Reading the interface of a minibinder for a Leifsonia response regulator

The starting design is a 67-residue, four-helix minibinder that sits against a helix and nearby loops of its target, a response regulator receiver domain-containing protein from Leifsonia.

Target sequence: MVAETSGADILVVDDDPLIRATLTAALSSRGYRATATDDPRSLSAQADPDAVVLDAILPNCSLSECLGLLGHRSDGSRRPILVLSGSLTPPVDLAGTGIGYLTKPIPLGVFLDAVAELVASTSRAET

Starting design: NKKKKKFDFLELLSSFDLESLEEVREMLDEAKDSGENDEFDKDLSKEEWEEFLELFDEKIEEMKKKQ

The two are predicted to dock like this:
């Protein structure tokens, strides 16, 4: 059995196409099914990612709004979110939310470990 | 502005170690072969995509010389 779970669906939300390409490739190298978008509102009802990697600053969506849009899966369970930001201080209070927060620049190993931790927390979550 | 985006990308590459850069670089080739790159190609011209890969390869070569 492979230590990393293949088939976990990760959505990357970032308005920079180079960042989207790099992060999806990095996630794919660990067996995830990675997709990307520049707009969290474009998430279709058929797309139900297991976790989201979210840029803190998007041109058309505040962080608080994005967290609300992405925070639950179709079955009502919480969707883990990892926020990537250029600021050491989150612009909204994340205490007690379970939302991950990493500051850029992000070593790839730290990023991938954080994603793996989010995916593992999903499989252990009690509803 | 494209100048700001290129700077942000270069910061990201500088945060990766060599093994990570090589793994990601291989996946970029595999993603293209699978036909799953439409979003990448849609936002980037062919020339911009090639420059992106060249920057990646330059960083990889730079890191190999540090070994």
């Amino acid at each position: 059995m492979v230590a990393e779970t293949s088939g976990a669906d990760i959505l990357v939300v970032d308005d920079d196409p180079l960042i989207r390409a790099t992060l999806t490739a990095a996630l794919s190298s660990r067996g995830y099914r990675a997709t990307a978008t520049d707009d969290p509102r474009s998430l279709s009802a058929q797309a139900d990612p297991d976790a989201v990697v979210l840029d803190a600053i998007l041109p058309n969506c505040s962080l608080s709004e994005c967290l609300g849009l992405l925070g639950h899966r179709s079955d009502g369970s919480r969707r883990p979110i990892l926020v990537l930001s250029g600021s050491l201080t989150p612009p909204v209070d994340l205490a007690g939310t379970g939302i991950g927060y990493l500051t850029k620049p992000i070593p790839l190993g730290v990023f991938l470990d954080a994603v793996a931790e989010l995916v593992a927390s999903t499989s252990r979550a009690e509803t | 502005n494209k100048k700001k985006k290129k700077f942000d990308f270069l910061e990201l590459l500088s945060s990766f170690d060599l093994e990570s850069l090589e793994e990601v670089r291989e996946m970029l080739d595999e993603a293209k072969d699978s036909g799953e790159n439409d979003e990448f190609d849609k936002d980037l011209s062919k020339e911009e995509w090639e420059e992106f890969l060249e920057l990646f390869d330059e960083k990889i070569e730079e890191m190999k010389k540090k070994q």

The binder's Phe9, Leu12, Val24, Met27, Leu28, Phe40, Leu44, Phe52 and Phe56 cover a largely nonpolar helical face running from target Pro17 to Ser29. Binder Ser15 meets the target loop at Pro105 and Ile106, while binder Glu23 and Asp43 form salt bridges with target Arg30 and Arg20, respectively. All structures and binding changes here come from a model's assessment of each predicted interface, not from measurement.

Variant 1. Binder Ser15 touches target Pro105 and Ile106 and hydrogen-bonds to the latter's backbone. What does the swap S15A do?

Prediction: It is expected to boost binding, and this variant becomes the current lead. Ala15 loses the hydrogen bond but keeps both neighbours, suggesting that a small nonpolar group suits this loop better than a hydroxyl.

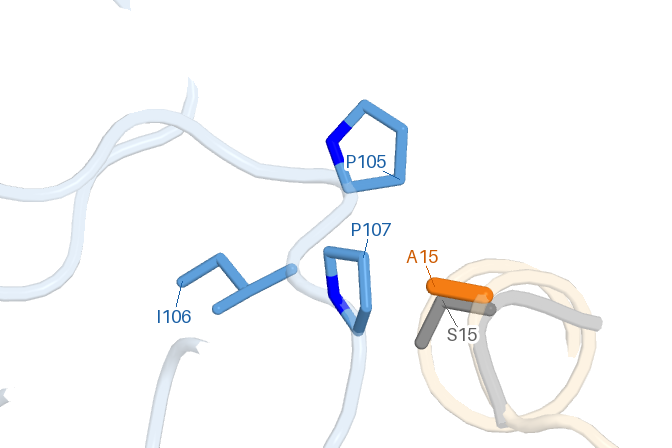
S15A beside target Pro105, Ile106 and Pro107, with the old side chain gray, the new one orange and target residues blue. The close-ups each come from a single predicted structure, whose polar contacts are dashed; the text counts only contacts that most of the models share.

Variant 2. Binder Glu23 bonds with target Ser29 and Arg30, Phe40 touches target Ala21, and Phe52 touches target Leu18 and Ala21. How does E23A+F40Y+F52M fare?

Prediction: Computed affinity decreases. Tyr40 spans target Ala21, Thr24 and Ala25, and Met52 keeps the old partners, but Ala23 makes no lasting contact. The lost polar bonds may contribute, though no swap is tested alone.

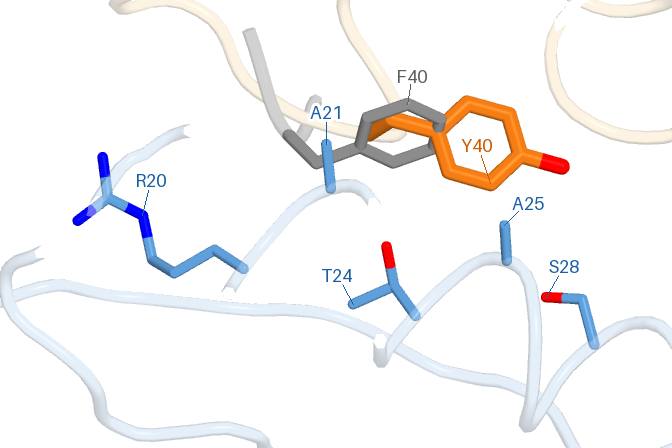
F40Y near target Ala21, Thr24 and Ala25.

Variant 3. Binder Phe9 rests on target Leu18, while Asp43 touches target Pro17 and pairs with Arg20. What follows from F9Q+D43Q?

Prediction: Modelled affinity decreases sharply, and the binder cannot be placed reliably. A polar amide probably covers target Leu18 poorly, although its effect cannot be separated from that of removing the charge at position 43.

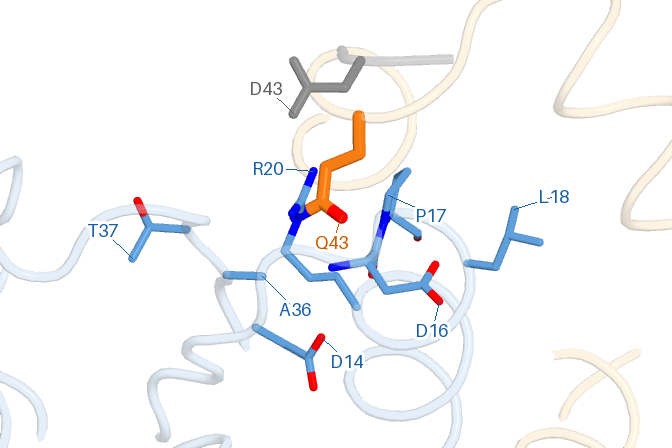
D43Q, overlaid on the current lead's pose, near target Pro17 and Arg20.

Variant 4. Binder Phe9 and Phe52 share target Leu18, Phe52 also meets target Ala21, and Ala15 adjoins target Pro105 and Ile106. What about F9Y+A15N+F52S?

Prediction: These swaps are expected to diminish binding greatly. The binder shifts, leaving Tyr9 and Ser52 only grazing target Leu18. Asn15 meets target Ile19 and hydrogen-bonds to target Lys104 and, backbone to backbone, Ile106. The new bonds apparently cannot make up for weaker nonpolar packing.

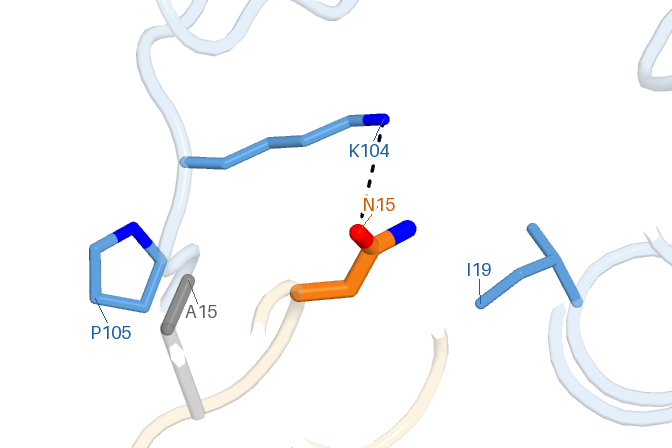
A15N near target Ile19, Lys104 and Pro105, with the old binder overlaid on the new pose.

Variant 5. Binder Glu23 engages target Ser29 and Arg30, Met27 lies across target Ala25, Ser28 and Ser29, and Glu39 touches target Thr35. What does E23Q+M27D+E39R bring?

Prediction: A large decrease in computed affinity follows, with no dependable binding geometry. Replacing methionine with a short, charged side chain against the target helix is a plausible cause, but the other swaps also alter charge.

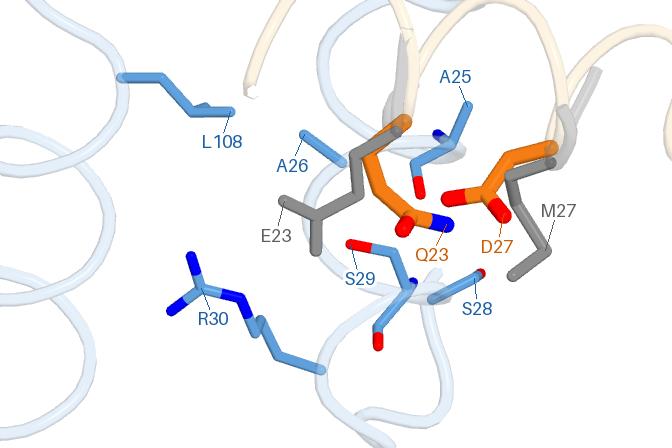
M27D and E23Q, overlaid on the current lead's pose, near target Ala25, Ser28, Ser29 and Arg30.

Variant 6. Binder Glu11 grazes target Pro105, Phe16 contacts target Thr22, Pro107 and Leu108, and Asp43 meets target Pro17 and Arg20. How does E11D+F16Y+D43P compare?

Prediction: Modelled affinity is about the same, so the current lead stays. Tyr16 keeps the ring's contacts, while Asp11 and Pro43 have no steady partners. The salt bridge from position 43 seems dispensable, perhaps because losing it also relieves repulsion from nearby target Asp38.

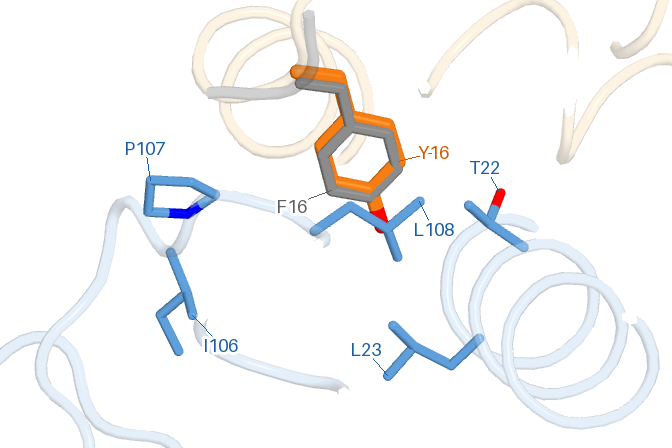
F16Y beside target Thr22, Pro107 and Leu108.

Variant 7. Binder Glu48, in the fourth helix, has no lasting contact with the target. What is the effect of E48Q?

Prediction: Computed affinity holds steady, and the swap is not kept. Gln48 also stays clear of the target, which probably explains why its charge matters little.

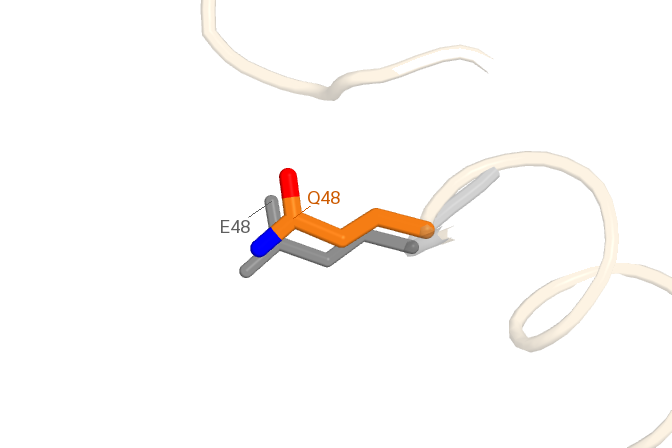
E48Q, with no target residue close enough to draw.

Variant 8. Binder Leu44 reaches from a loop to target Pro17 and Leu18. What happens with L44I?

Prediction: The swap is expected to diminish binding substantially. Ile44 touches the same residues, and binder Trp49 gains target Ala21, so the contacts do not explain the loss. Isoleucine branches closer to the backbone and may fit this loop less well.

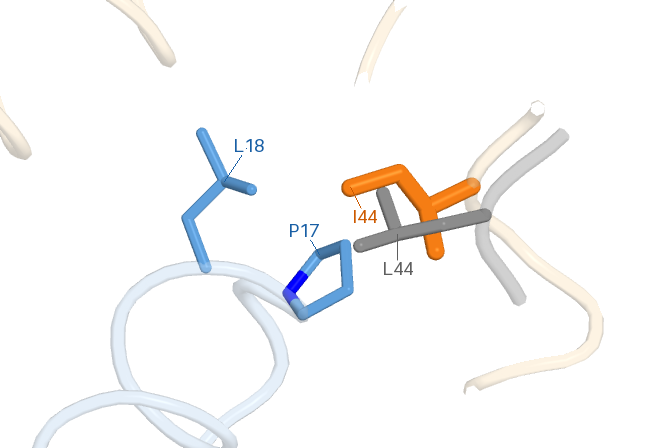
L44I against target Pro17 and Leu18.

Variant 9. Binder Phe16 touches target Thr22, Pro107 and Leu108, Asp29 has no steady partner, and Phe52 covers target Leu18 and Ala21. Where does F16Y+D29Q+F52M land?

Prediction: Modelled affinity increases, and all three swaps join S15A in the current lead. Tyr16 and Met52 retain their predecessors' contacts, and Gln29 stays off the target. Binder Trp49 gains target Ala21 while binder Leu12 loses target Thr22. Subtle repacking may be responsible, but no single swap can take the credit.

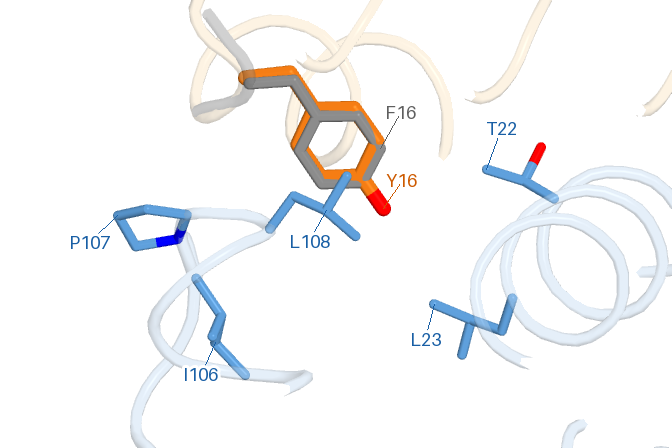
F16Y among target Thr22, Ile106, Pro107 and Leu108.

Variant 10. Binder Phe9 meets target Leu18, Leu12 meets target Ile19, and Leu44 meets target Pro17 and Leu18. What comes of F9Y+L12I+L44K?

Prediction: Computed affinity decreases steeply, and the binder's placement becomes uncertain. Bringing a hydroxyl and a charge toward target Leu18 probably disrupts its nonpolar surroundings, though Ile12 may contribute too.

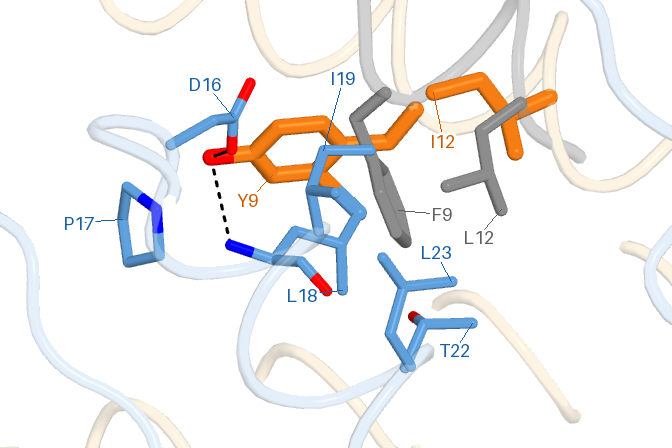
F9Y and L12I near target Leu18, Ile19 and Thr22.

Variant 11. Binder Ala15 now sits against target Pro105, Ile106 and Pro107. What does A15Y do?

Prediction: It is expected to diminish binding severely. Tyr15 contacts target Ile19 and Lys104 instead. Binder Tyr16 loses target Pro107, and binder Lys5 loses target Asp15 and Asp16. The ring seems too large for the space alanine fills.

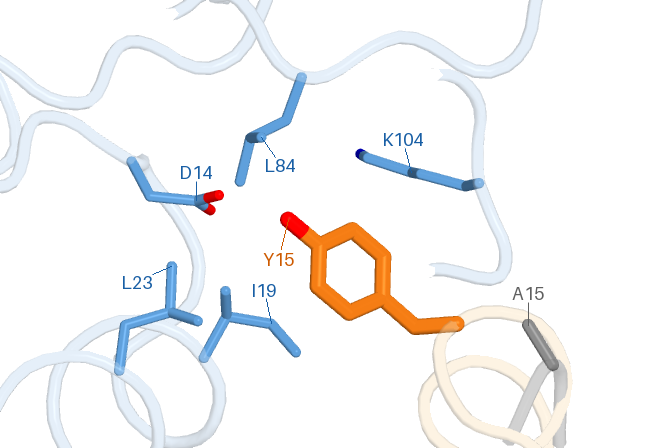
A15Y near target Ile19 and Lys104, with the old binder overlaid on the new pose.

Variant 12. Binder Lys5 touches target Asp16 and hydrogen-bonds to the backbone of target Asp15, while Leu12 touches target Ile19. How does K5M+L12M fare?

Prediction: The pair is expected to boost binding, and both swaps enter the current lead. Met5 stays on target Asp16 without the hydrogen bond, and Met12 reaches target Thr22 as well as Ile19. Flexible methionine may follow the helix surface better, though neither swap is isolated.

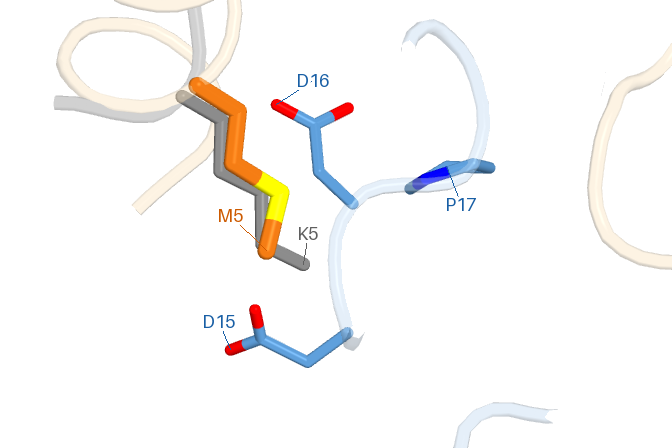
K5M beside target Asp15, Asp16 and Pro17.

Variant 13. Binder Phe40 now rests on target Thr24, while binder Met63 and Lys66 make no lasting target contact. What about F40Y+M63K+K66Q?

Prediction: Modelled affinity is essentially unchanged, and the current lead stands. Tyr40 keeps target Thr24, and the other swapped residues remain uninvolved. There appears to be room for a hydroxyl at position 40.

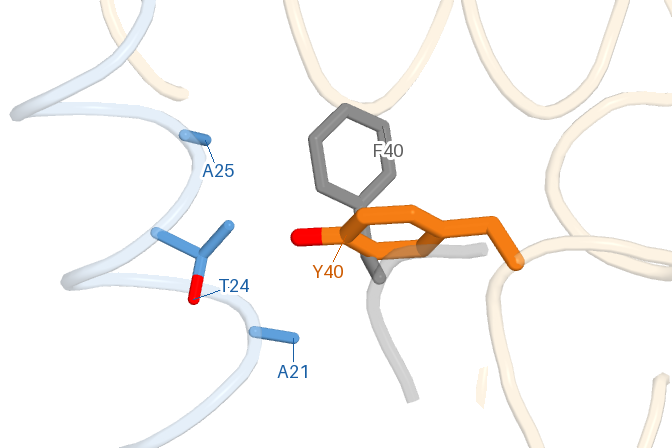
F40Y near target Ala21, Thr24 and Ala25, with the old binder overlaid on the new pose.

Variant 14. Binder Glu23 hydrogen-bonds to target Ser29 and pairs with target Arg30, while Phe40 touches target Thr24. What follows from E23S+F40R?

Prediction: Little changes in computed affinity, and neither swap is kept. Ser23 only brushes target Ser29, and Arg40 finds no steady partner. Neither the salt bridge nor the ring seems essential, which cautions against blaming variant 2 on the loss of Glu23 alone.

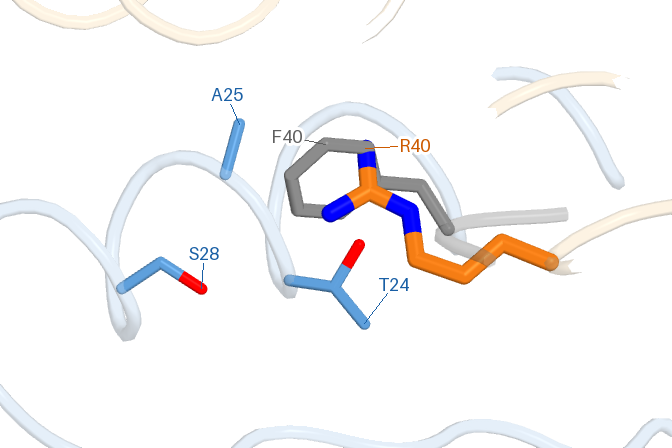
F40R near target Thr24, Ala25 and Ser28.

Variant 15. Binder Met12 spans target Ile19 and Thr22, and Leu44 covers target Pro17 and Leu18. How does M12F+L44I compare?

Prediction: Modelled affinity decreases. Phe12 adds target Leu23, binder Phe9 gains target Ile19, and Ile44 keeps the old partners, so broader contact is no guarantee of improvement. Given variant 8, L44I is the likelier cause.

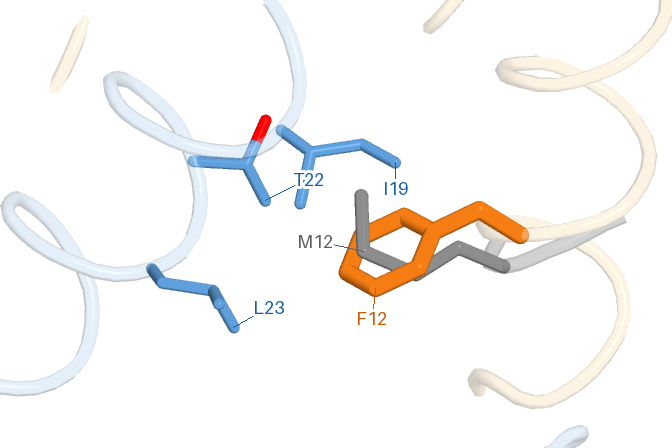
M12F against target Ile19, Thr22 and Leu23.

Variant 16. Binder Val24 touches target Thr22 and Ala26, Leu28 touches target Ala21 and Ala25, and Phe40 touches target Thr24. What does V24K+L28I+F40Y bring?

Prediction: The combination is expected to diminish binding greatly, and no trustworthy arrangement emerges. Since Tyr40 is tolerated in variant 13, suspicion falls on burying the charge of Lys24, on the altered branching of Ile28, or on both.

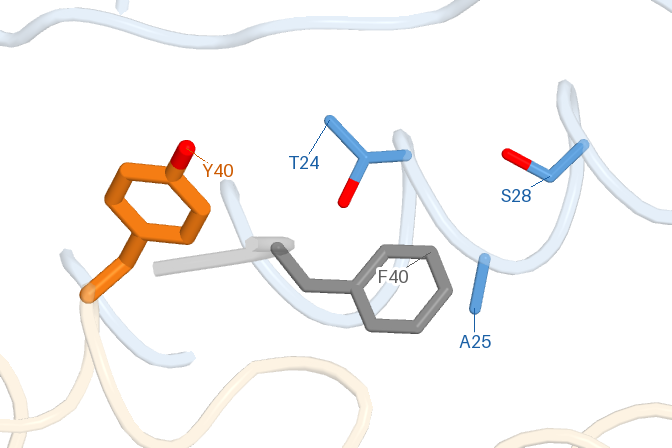
F40Y, overlaid on the current lead's pose, near target Thr24, Ala25 and Ser28.

Variant 17. Binder Met5 lies against target Asp16, and Ser20 against target Leu108. What happens with M5Y+S20R?

Prediction: Computed affinity decreases sharply. Tyr5 adds target Pro17, while Arg20 keeps target Leu108 but approaches target Arg30. Binder Asp41 and Trp49 lose their packing against target Arg20 and Ala21, respectively. Repulsion from target Arg30 is a plausible cause, though the bulk of Tyr5 could also matter.

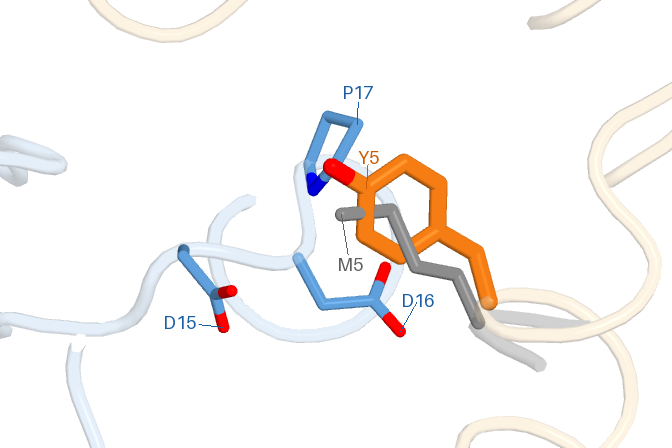
M5Y beside target Asp15, Asp16 and Pro17.

The best design overall is variant 12, which carries K5M+L12M+S15A+F16Y+D29Q+F52M. Its interface is modelled with confidence, and its predicted affinity is far above that of the starting design.

Final sequence: NKKKMKFDFLEMLSAYDLESLEEVREMLQEAKDSGENDEFDKDLSKEEWEEMLELFDEKIEEMKKKQ

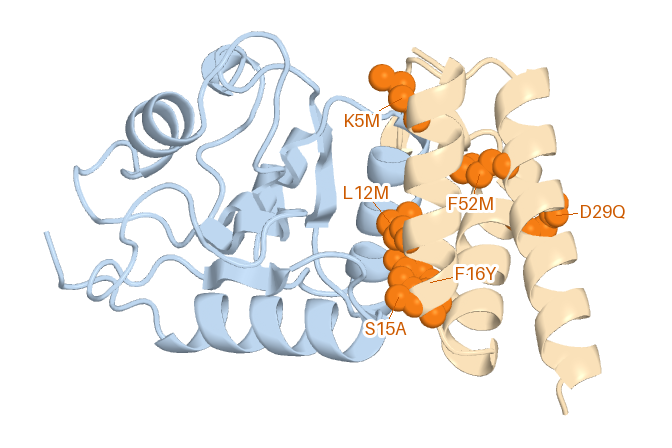
The final complex, with the target pale blue, the binder pale orange and side chains that differ from the start shown as orange spheres.

For this target, the predictions favor close nonpolar coverage of the helix beginning at Pro17. Binder Phe9, Leu44 and Met52 surround target Leu18, with leucine preferred over isoleucine at 44. Binder Met12, Val24, Met27, Leu28, Trp49 and Phe56 extend that cover along the helix, and Met5 rests on target Asp16. Against the target's Pro105 to Leu108 stretch, the favored arrangement is a small alanine at binder position 15 and an aromatic ring at 16.

The salt bridges from binder positions 23 and 43 appear replaceable, and position 40 seems permissive. The predictions argue against bulk at 15 and, on the weaker evidence of combined swaps, against polar or charged side chains at 9, 24, 27, 44 and 52, or a positive charge at binder position 20 beside target Arg30.